Nanobody variants against 2-C-methyl-D-erythritol 2,4-cyclodiphosphate synthase

The target is bacterial 2-C-methyl-D-erythritol 2,4-cyclodiphosphate synthase, an enzyme of isoprenoid precursor synthesis. The site is a mostly helical surface, edged by loops, that mixes charged and hydrophobic side chains.

Target sequence: MRVGIGFDAHRFTPGRPLVLGGVTIPYPLGLAGHSDADVILHALIDALLGAAAAGDIGRYFPPGEERYKGISSLKLLEKTKAILDERGYRVVNVDAVVVLEEPWLSNYRDEMREKIATVLSMDIEEVSIKAKTTEGLGFTGRKEGIAAYSVALLEKVDGGN

Starting nanobody: EVQLVESGGGVVQPGRSLRLSCAASGFTISSYIMSWVRQAPGKGLEWIGDILTGGDTEYNPSLKSLVTISRDDSTNTLYLQMNSLRAEDTAIYYCAKEDATPLWQFDLWGKGTLVTVSS

Structure prediction before any mutation:
């Protein structure tokens, strides 16, 4: 069993859709970044890579590459799954905390869990996503951006049957 | 043997719709990210979009309202639906299988099918 942790944060910006956990959420602002800036999936990718001791998201999907501009983070997660498969790992469970004041995410969390579970070949019951405020403290409390943490548990899959 | 074969191209009038097919053999299409790419005469390759293994699609933002990618797992076939065709959509259309890693390396291409939009 191997555990990894990931963290990511992105600033709110006008003129972009808000994408969290692979789901486009109605809101006047999105997150700034070179991909679709899905802070939940970015934190999850780092947790998965960290659990495999394979580096971080920037090693495999460098920022500043023009071909990555606007790329779906679900595609990055799928590529991460392929890296784990090649190294003989299975994803056991994942847990994420997204820190934001608004919008409320309760109506979208199950869809996020479904998309993540599908990409990672997991049961939806192995994927947990929680939303928290800071009660107005810090940059997320001032609605300047969104932060996310993720933890992932991997196990080595034996090559034999 | 692994291969991709596009079909459904031809001459079509502006404003009409066209559906292209890509038949895959030698591998299971739903196990890979599959893409459509086109090349207009004298131009470079332009990525149209893809479909992920889970079925989610993504598109070139300039084409998003005009195209739809789908697949039929029972026939192992990828589709590109194109609507409101314009003269600038004249191109050879390719389907491609994306390598597991890294991004945008295609390890298998079809021969392409020509679409000519002409009045």
């Amino acid at each position: 069993m191997r555990v990894g942790i990931g963290f990511d944060a992105h600033r709110f910006t006008p003129g972009r859709p808000l994408v969290l956990g692979g789901v486009t959420i109605p809101y006047p602002l999105g997150l700034a970044g070179h991909s679709d800036a899905d802070v939940i999936l970015h934190a999850l990718i780092d947790a998965l890579l960290g659990a495999a001791a394979a580096g971080d998201i920037g090693r495999y999907f460098p920022p500043g590459e023009e071909r990555y501009k606007g790329i779906s983070s679900l595609k990055l997660l799928e590529k991460t799954k392929a890296i784990l498969d090649e190294r003989g790992y299975r994803v056991v469970n994942v847990d994420a905390v997204v820190v934001l004041e608004e919008p409320w995410l309760s109506n979208y969390r199950d869809e996020m869990r479904e998309k993540i579970a599908t990409v990672l070949s997991m049961d939806i019951e192995e994927v947990s996503i929680k939303a928290k405020t800071t009660e107005g403290l810090g940059f997320t409390g001032r609605k300047e951006g969104i932060a996310a943490y993720s933890v992932a548990l991997l196990e080595k899959v034996d090559g034999g049957n | 043997e692994v291969q991709l074969v596009e079909s459904g191209g031809g001459v079509v009038q502006p404003g009409r719709s066209l559906r292209l097919s890509c038949a895959a053999s030698g591998f299971t299409i739903s196990s890979y990210i599959m893409s459509w790419v086109r090349q207009a005469p004298g131009k470079g390759l332009e990525w149209i979009g893809d479909i992920l293994t889970g079925g989610d699609t993504e598109y070139n933002p300039s084409l998003k309202s005009l195209v739809t990618i789908s697949r039929d797992d029972s026939t192992n076939t990828l589709y590109l639906q194109m609507n409101s065709l314009r003269a600038e959509d004249t191109a050879i259309y390719y389907c491609a299988k994306e390598d597991a890693t890294p991004l945008w390396q295609f390890d298998l291409w079809g021969k392409g099918t020509l679409v000519t939009v002409s009045s």

All structures and binding outcomes here are computed, and none has been checked by experiment. Numbering runs sequentially along each chain and follows no antibody scheme.

The starting binder gathers its CDRs around target Lys75, Glu78 and Lys79, with hydrophobic contacts to target Leu74, Phe61, Tyr68 and Ile71 nearby. Each variant is built on and compared with the reference, meaning the best design so far.

1. p.Ile33Gln probably impairs binding severely. In CDR1, Ile33 rests against target Lys75 and Glu78. With the polar glutamine, the binder cannot be placed reliably, so there are no new contacts to explain the drop. The starting design remains the reference.

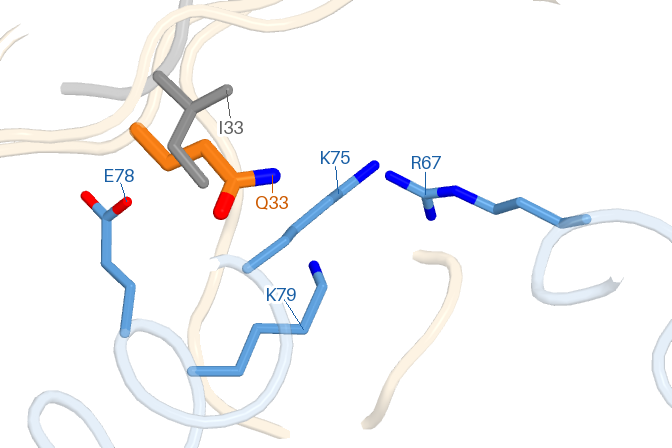
The p.Ile33Gln swap, with the old side chain gray, the new one orange and target Arg67, Lys75, Glu78 and Lys79 blue. Here and below, any dashes link polar atoms that lie close in one sampled model; the discussion ignores those that don't recur across predictions.

2. The p.Asp50Lys/p.Ala100Val variant looks, in prediction, like a far worse binder than the reference. Asp50 in CDR2 forms a salt bridge with target Lys75, and the Ala100 backbone in CDR3 hydrogen-bonds to target Lys79. No dependable complex emerges after the swaps. Repulsion between lysines is a plausible cause, though the two effects are not separated.

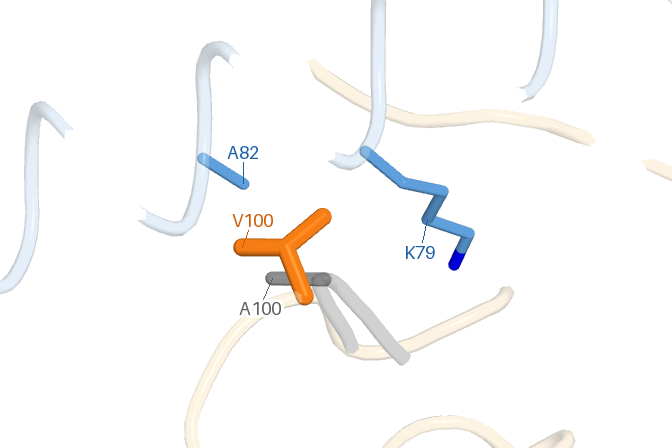
p.Ala100Val near target Lys79 and Ala82, with the variant overlaid on the earlier pose.

3. If p.Glu58Asn is engineered into this binder, the target is expected to find it a tighter partner. This CDR2 position gives up a salt bridge to target Lys75 but still hydrogen-bonds to target Ser72, while binder Leu103 loses touch with target Ile71. These contacts do not explain the gain. The variant becomes the reference.

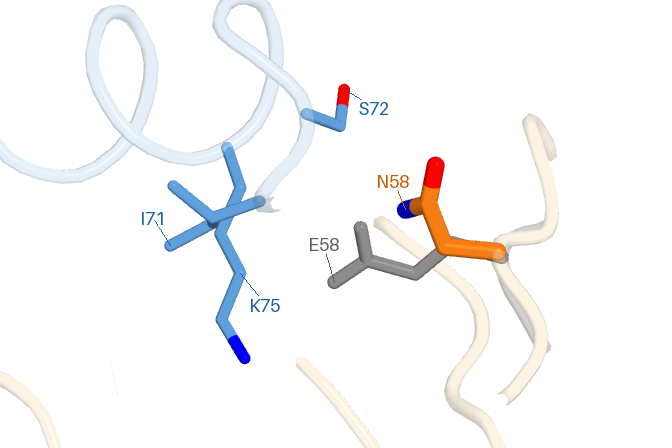
p.Glu58Asn beside target Ile71, Ser72 and Lys75.

4. p.Ile33Gln/p.Gly54Ile leaves the nanobody a much stronger predicted binder. Where Ile33 offers only packing, Gln33 adds hydrogen bonds to target Lys75 and Glu78. In CDR2, Gly54 hardly reaches target Thr118, whereas Ile54 lies against target Leu74, Thr118 and Val119 and bonds through its backbone to Glu78. Binder Leu103 regains target Ile71, and Ala100 loses its bond to target Lys79. Given variant 1, glutamine seems to need support, perhaps from Ile54 or Asn58. Both swaps are carried forward.

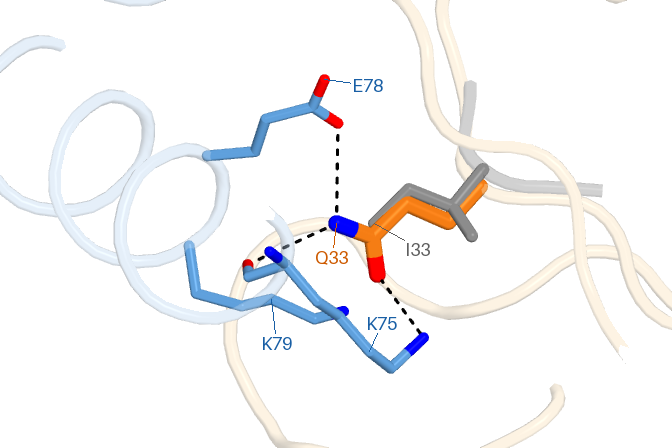
p.Ile33Gln with target Lys75, Glu78 and Lys79.

5. p.Leu103Ile probably weakens binding. Leu103 in CDR3 nestles among target Phe61, Ile71, Lys75, Leu76 and Lys79, and isoleucine keeps only Phe61. Both side chains are hydrophobic, so the earlier branching of isoleucine may fit this patch poorly.

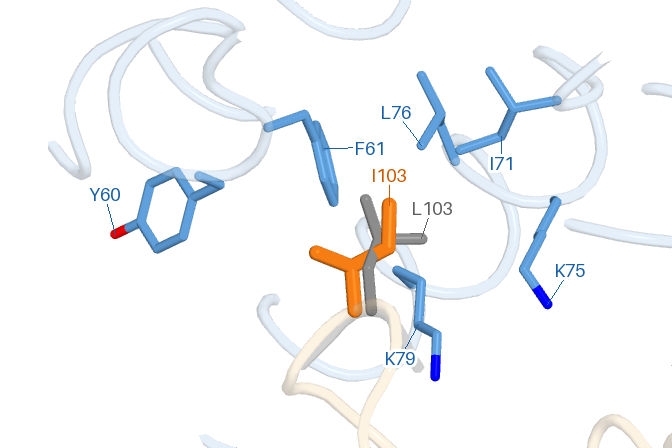
p.Leu103Ile among target Tyr60, Phe61, Ile71, Lys75, Leu76 and Lys79.

6. As modelled, p.Leu103Asp looks like a much poorer binder than the reference. All of the leucine's packing gives way to a backbone hydrogen bond to target Arg67. Other contacts shift too: binder Thr101 leaves target Ala82, and binder Pro102 meets target Tyr60. A short, charged side chain appears ill suited to the greasy patch.

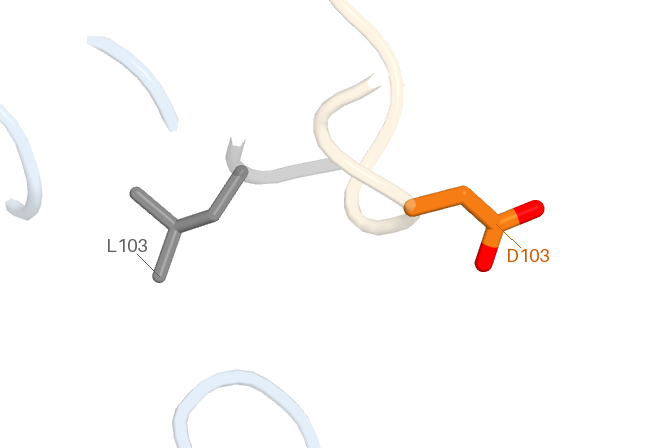
p.Leu103Asp, with the old binder overlaid on the new pose and no target residue close enough to draw.

7. With p.Asp50Gly, the target is predicted to find the binder a looser partner. The salt bridge to target Lys75 disappears, and glycine makes no lasting contact in its place. Together with variant 2, this suggests that the negative charge is useful here.

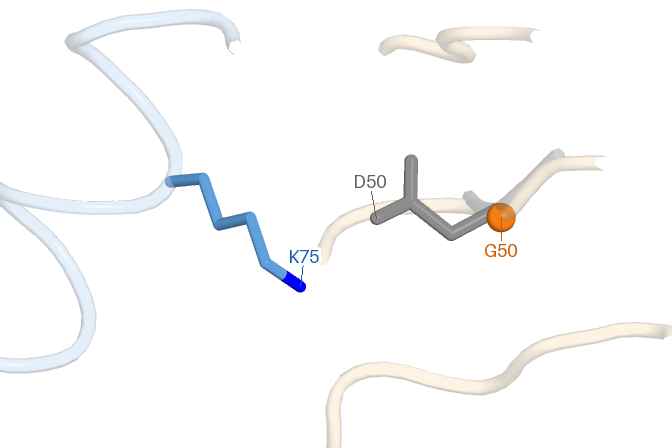
p.Asp50Gly next to target Lys75.

8. p.Glu98Tyr is computed to leave the nanobody a far weaker binder. Glu98 in CDR3 forms salt bridges with target Lys75 and Lys79. The tyrosine variant has no trustworthy placement, possibly because a bulky neutral ring cannot balance those charges.

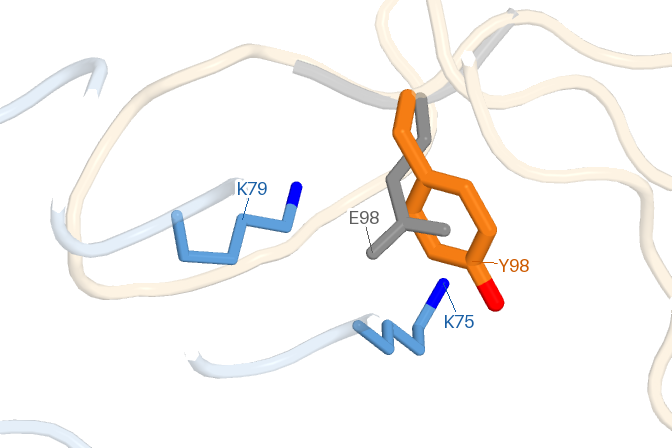
p.Glu98Tyr near target Lys75 and Lys79, with the variant overlaid on the earlier pose.

9. p.Leu52Arg is predicted to impair binding greatly. Leu52 in CDR2 sits against target Leu74 and Lys75, and with arginine the binding geometry becomes uncertain. A long, positive side chain is presumably unwelcome beside a leucine and a lysine.

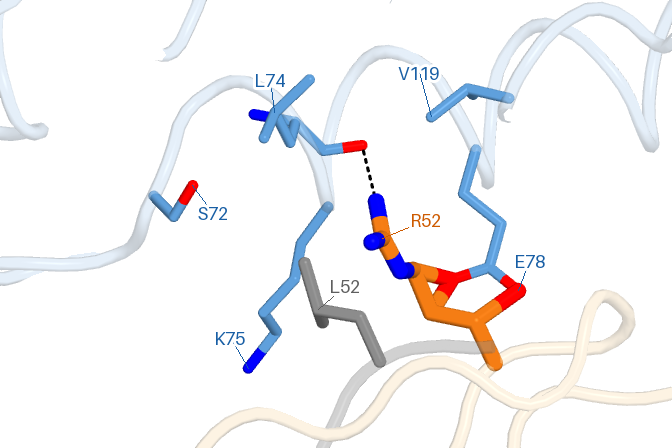
p.Leu52Arg with target Ser72, Leu74, Lys75, Glu78 and Val119.

10. The p.Gln33Tyr variant looks far worse than the reference in predicted binding. Gln33 hydrogen-bonds to target Lys75 and Glu78, while tyrosine yields no convincing complex. The ring may be too large for this central position.

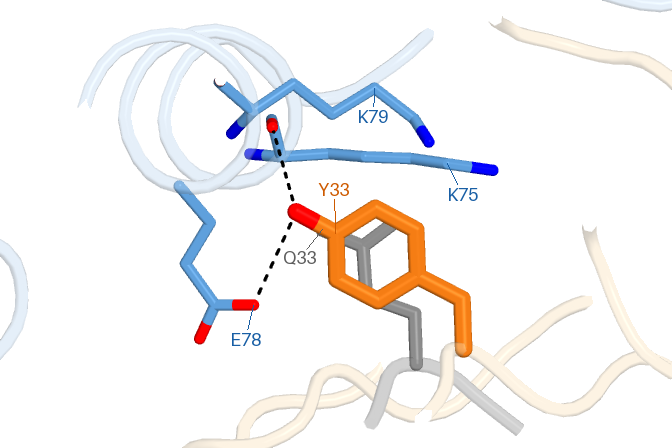
p.Gln33Tyr beside target Lys75, Glu78 and Lys79.

11. If p.Leu52Asn/p.Thr53Val is introduced, the target is expected to find the binder a much looser partner. In CDR2, Leu52 covers target Leu74 and Lys75, and Thr53 hydrogen-bonds to target Glu78. How the variant would dock is unclear. It sheds both a hydrophobic side chain and a hydroxyl, and either loss could be responsible.

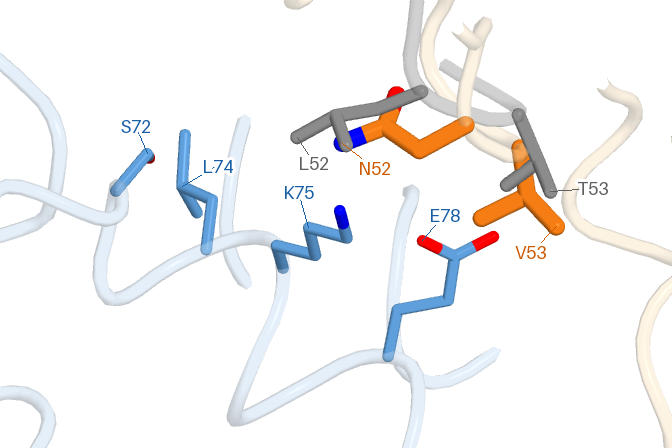
p.Leu52Asn/p.Thr53Val near target Ser72, Leu74, Lys75 and Glu78.

12. p.Pro102Lys leaves the nanobody a stronger binder in the model. Pro102 in CDR3 makes a backbone hydrogen bond to target Lys79, which Lys102 only grazes. However, binder Gln33 now bonds to Lys79, and binder Thr101 reaches target Glu86. The benefit may be indirect, with the loop resettling once proline is gone. This variant becomes the reference.

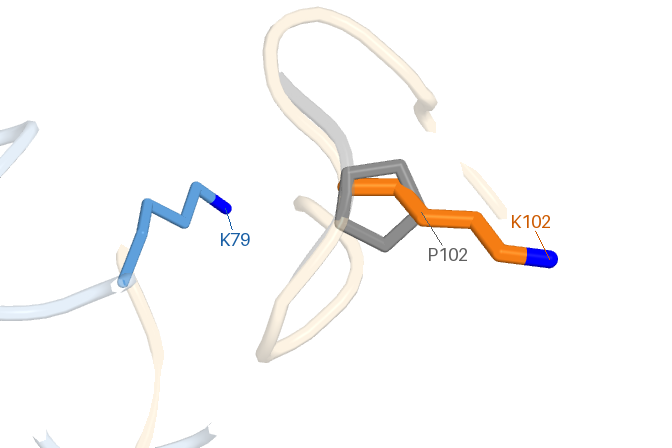
p.Pro102Lys next to target Lys79.

13. p.Leu103Met probably makes little difference to binding. Methionine keeps target Phe61, Lys75 and Leu76 and trades Ile71 for Lys79, while binder Trp47 and Asn58 pick up Ile71. Its flexible hydrophobic chain seems to fill the patch as isoleucine and aspartate do not. The reference keeps leucine.

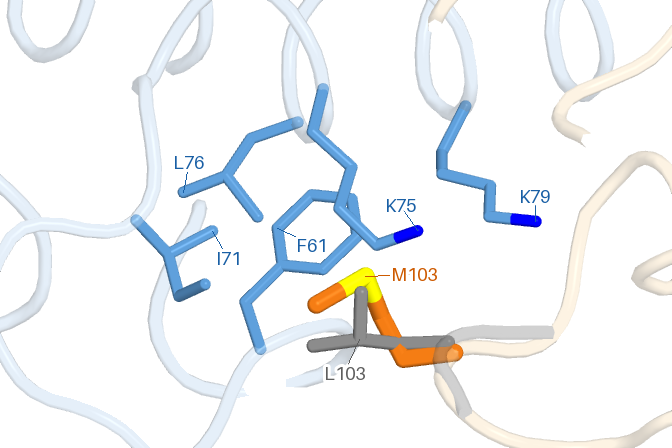
p.Leu103Met among target Phe61, Ile71, Lys75, Leu76 and Lys79.

14. The p.Trp104Phe variant looks, by computation, about as good a binder as the reference. Trp104 in CDR3 leans on target Tyr68 and Ile71. Phenylalanine meets target Arg67, Ile71 and Lys75, and framework Trp47 loses Tyr68. The exchanges appear to balance, and tryptophan stays.

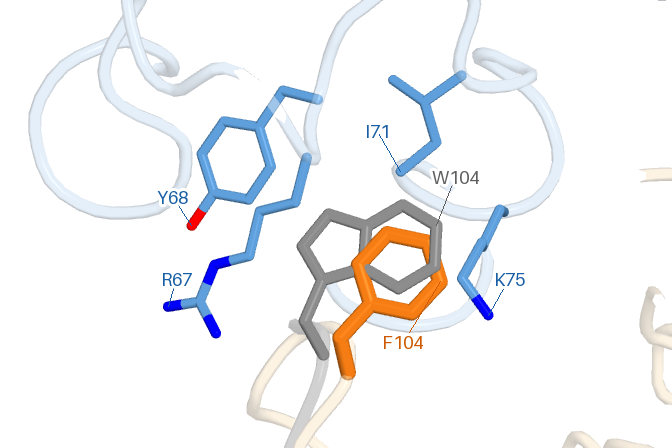
p.Trp104Phe with target Arg67, Tyr68, Ile71 and Lys75.

15. With p.Ala100Trp built in, the binder is predicted to be a looser partner for the target. Ala100 only brushes target Lys79 and Ala82. Tryptophan lies against target Ala82 and Glu86, while binder Trp47 loses target Tyr68. That same loss is tolerated in variant 14, so the contacts give no clear explanation.

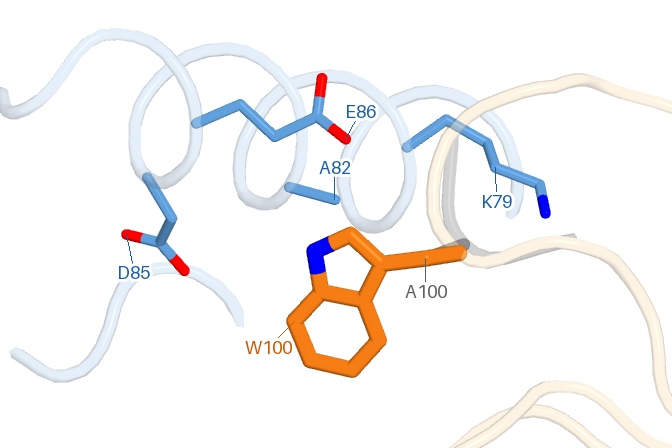
p.Ala100Trp near target Lys79, Ala82, Asp85 and Glu86.

16. p.Gln33Val leaves the nanobody a weaker predicted binder. Valine still touches target Lys75 but lacks glutamine's hydrogen bonds to Lys75, Glu78 and Lys79. Those bonds seem valuable in this background, although the starting design fares better with isoleucine.

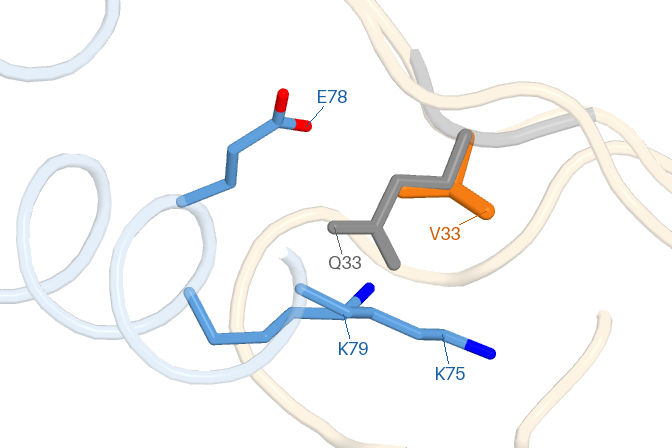
p.Gln33Val beside target Lys75, Glu78 and Lys79.

17. p.Gln33Tyr/p.Ala100Gly is expected to impair binding sharply. Gln33 bonds to the charged centre of the site, whereas Ala100 makes little contact. The variant finds no well-defined position on the target. Tyrosine alone does similar harm in variant 10, making it the likelier cause.

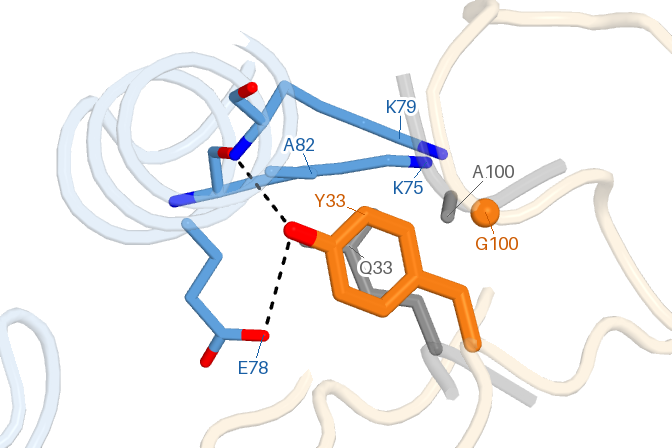
p.Gln33Tyr/p.Ala100Gly with target Lys75, Glu78, Lys79 and Ala82.

18. The modelled p.Asn58Met/p.Trp104Val variant looks like a worse binder than the reference. Asn58 by now scarcely meets target Ser72, while methionine contacts both Ser72 and Ile71. Val104 keeps target Tyr68 but loses Ile71, and binder Leu103 replaces Trp47 against Tyr68. Losing the aromatic ring may matter, but neither swap is tested alone.

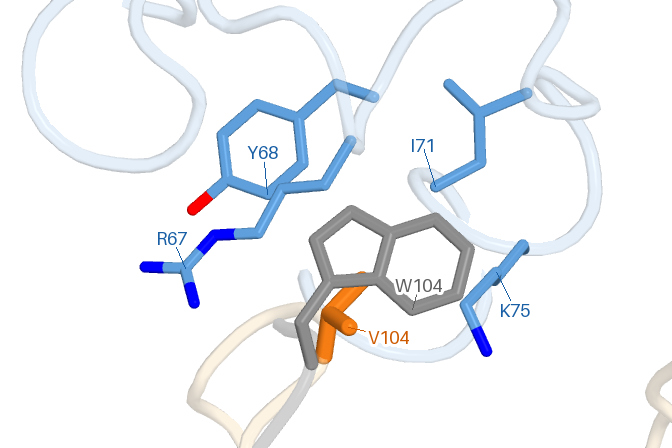
p.Trp104Val near target Arg67, Tyr68, Ile71 and Lys75.

The best design overall is variant 12, which carries p.Ile33Gln/p.Gly54Ile/p.Glu58Asn/p.Pro102Lys. It has a confidently modelled interface and is predicted to bind far better than the start.

Final sequence: EVQLVESGGGVVQPGRSLRLSCAASGFTISSYQMSWVRQAPGKGLEWIGDILTIGDTNYNPSLKSLVTISRDDSTNTLYLQMNSLRAEDTAIYYCAKEDATKLWQFDLWGKGTLVTVSS

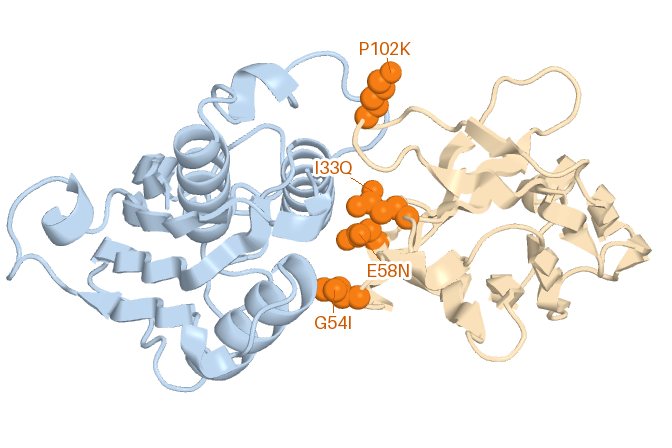
The final complex, with the target pale blue, the binder pale orange and side chains that differ from the start as orange spheres.

The predictions favor a binder that meets target Lys75 and Lys79 with acids at positions 50 and 98, and target Glu78 with hydrogen bonds from Thr53 and Gln33. Gln33 is favored only in designs that also carry Ile54 and Asn58. Around this polar centre they favor hydrophobic side chains: Leu52 and Ile54 by target Leu74, leucine or methionine at 103 by target Phe61 and Leu76, and tryptophan or phenylalanine at 104 by target Ile71. At the binder's edges, asparagine is preferred to glutamate at 58, and lysine to proline at 102.

The same predictions argue against positive charge facing target Lys75, removing the acids at 50 or 98, tyrosine or valine at 33, tryptophan at 100, and isoleucine or aspartate at 103.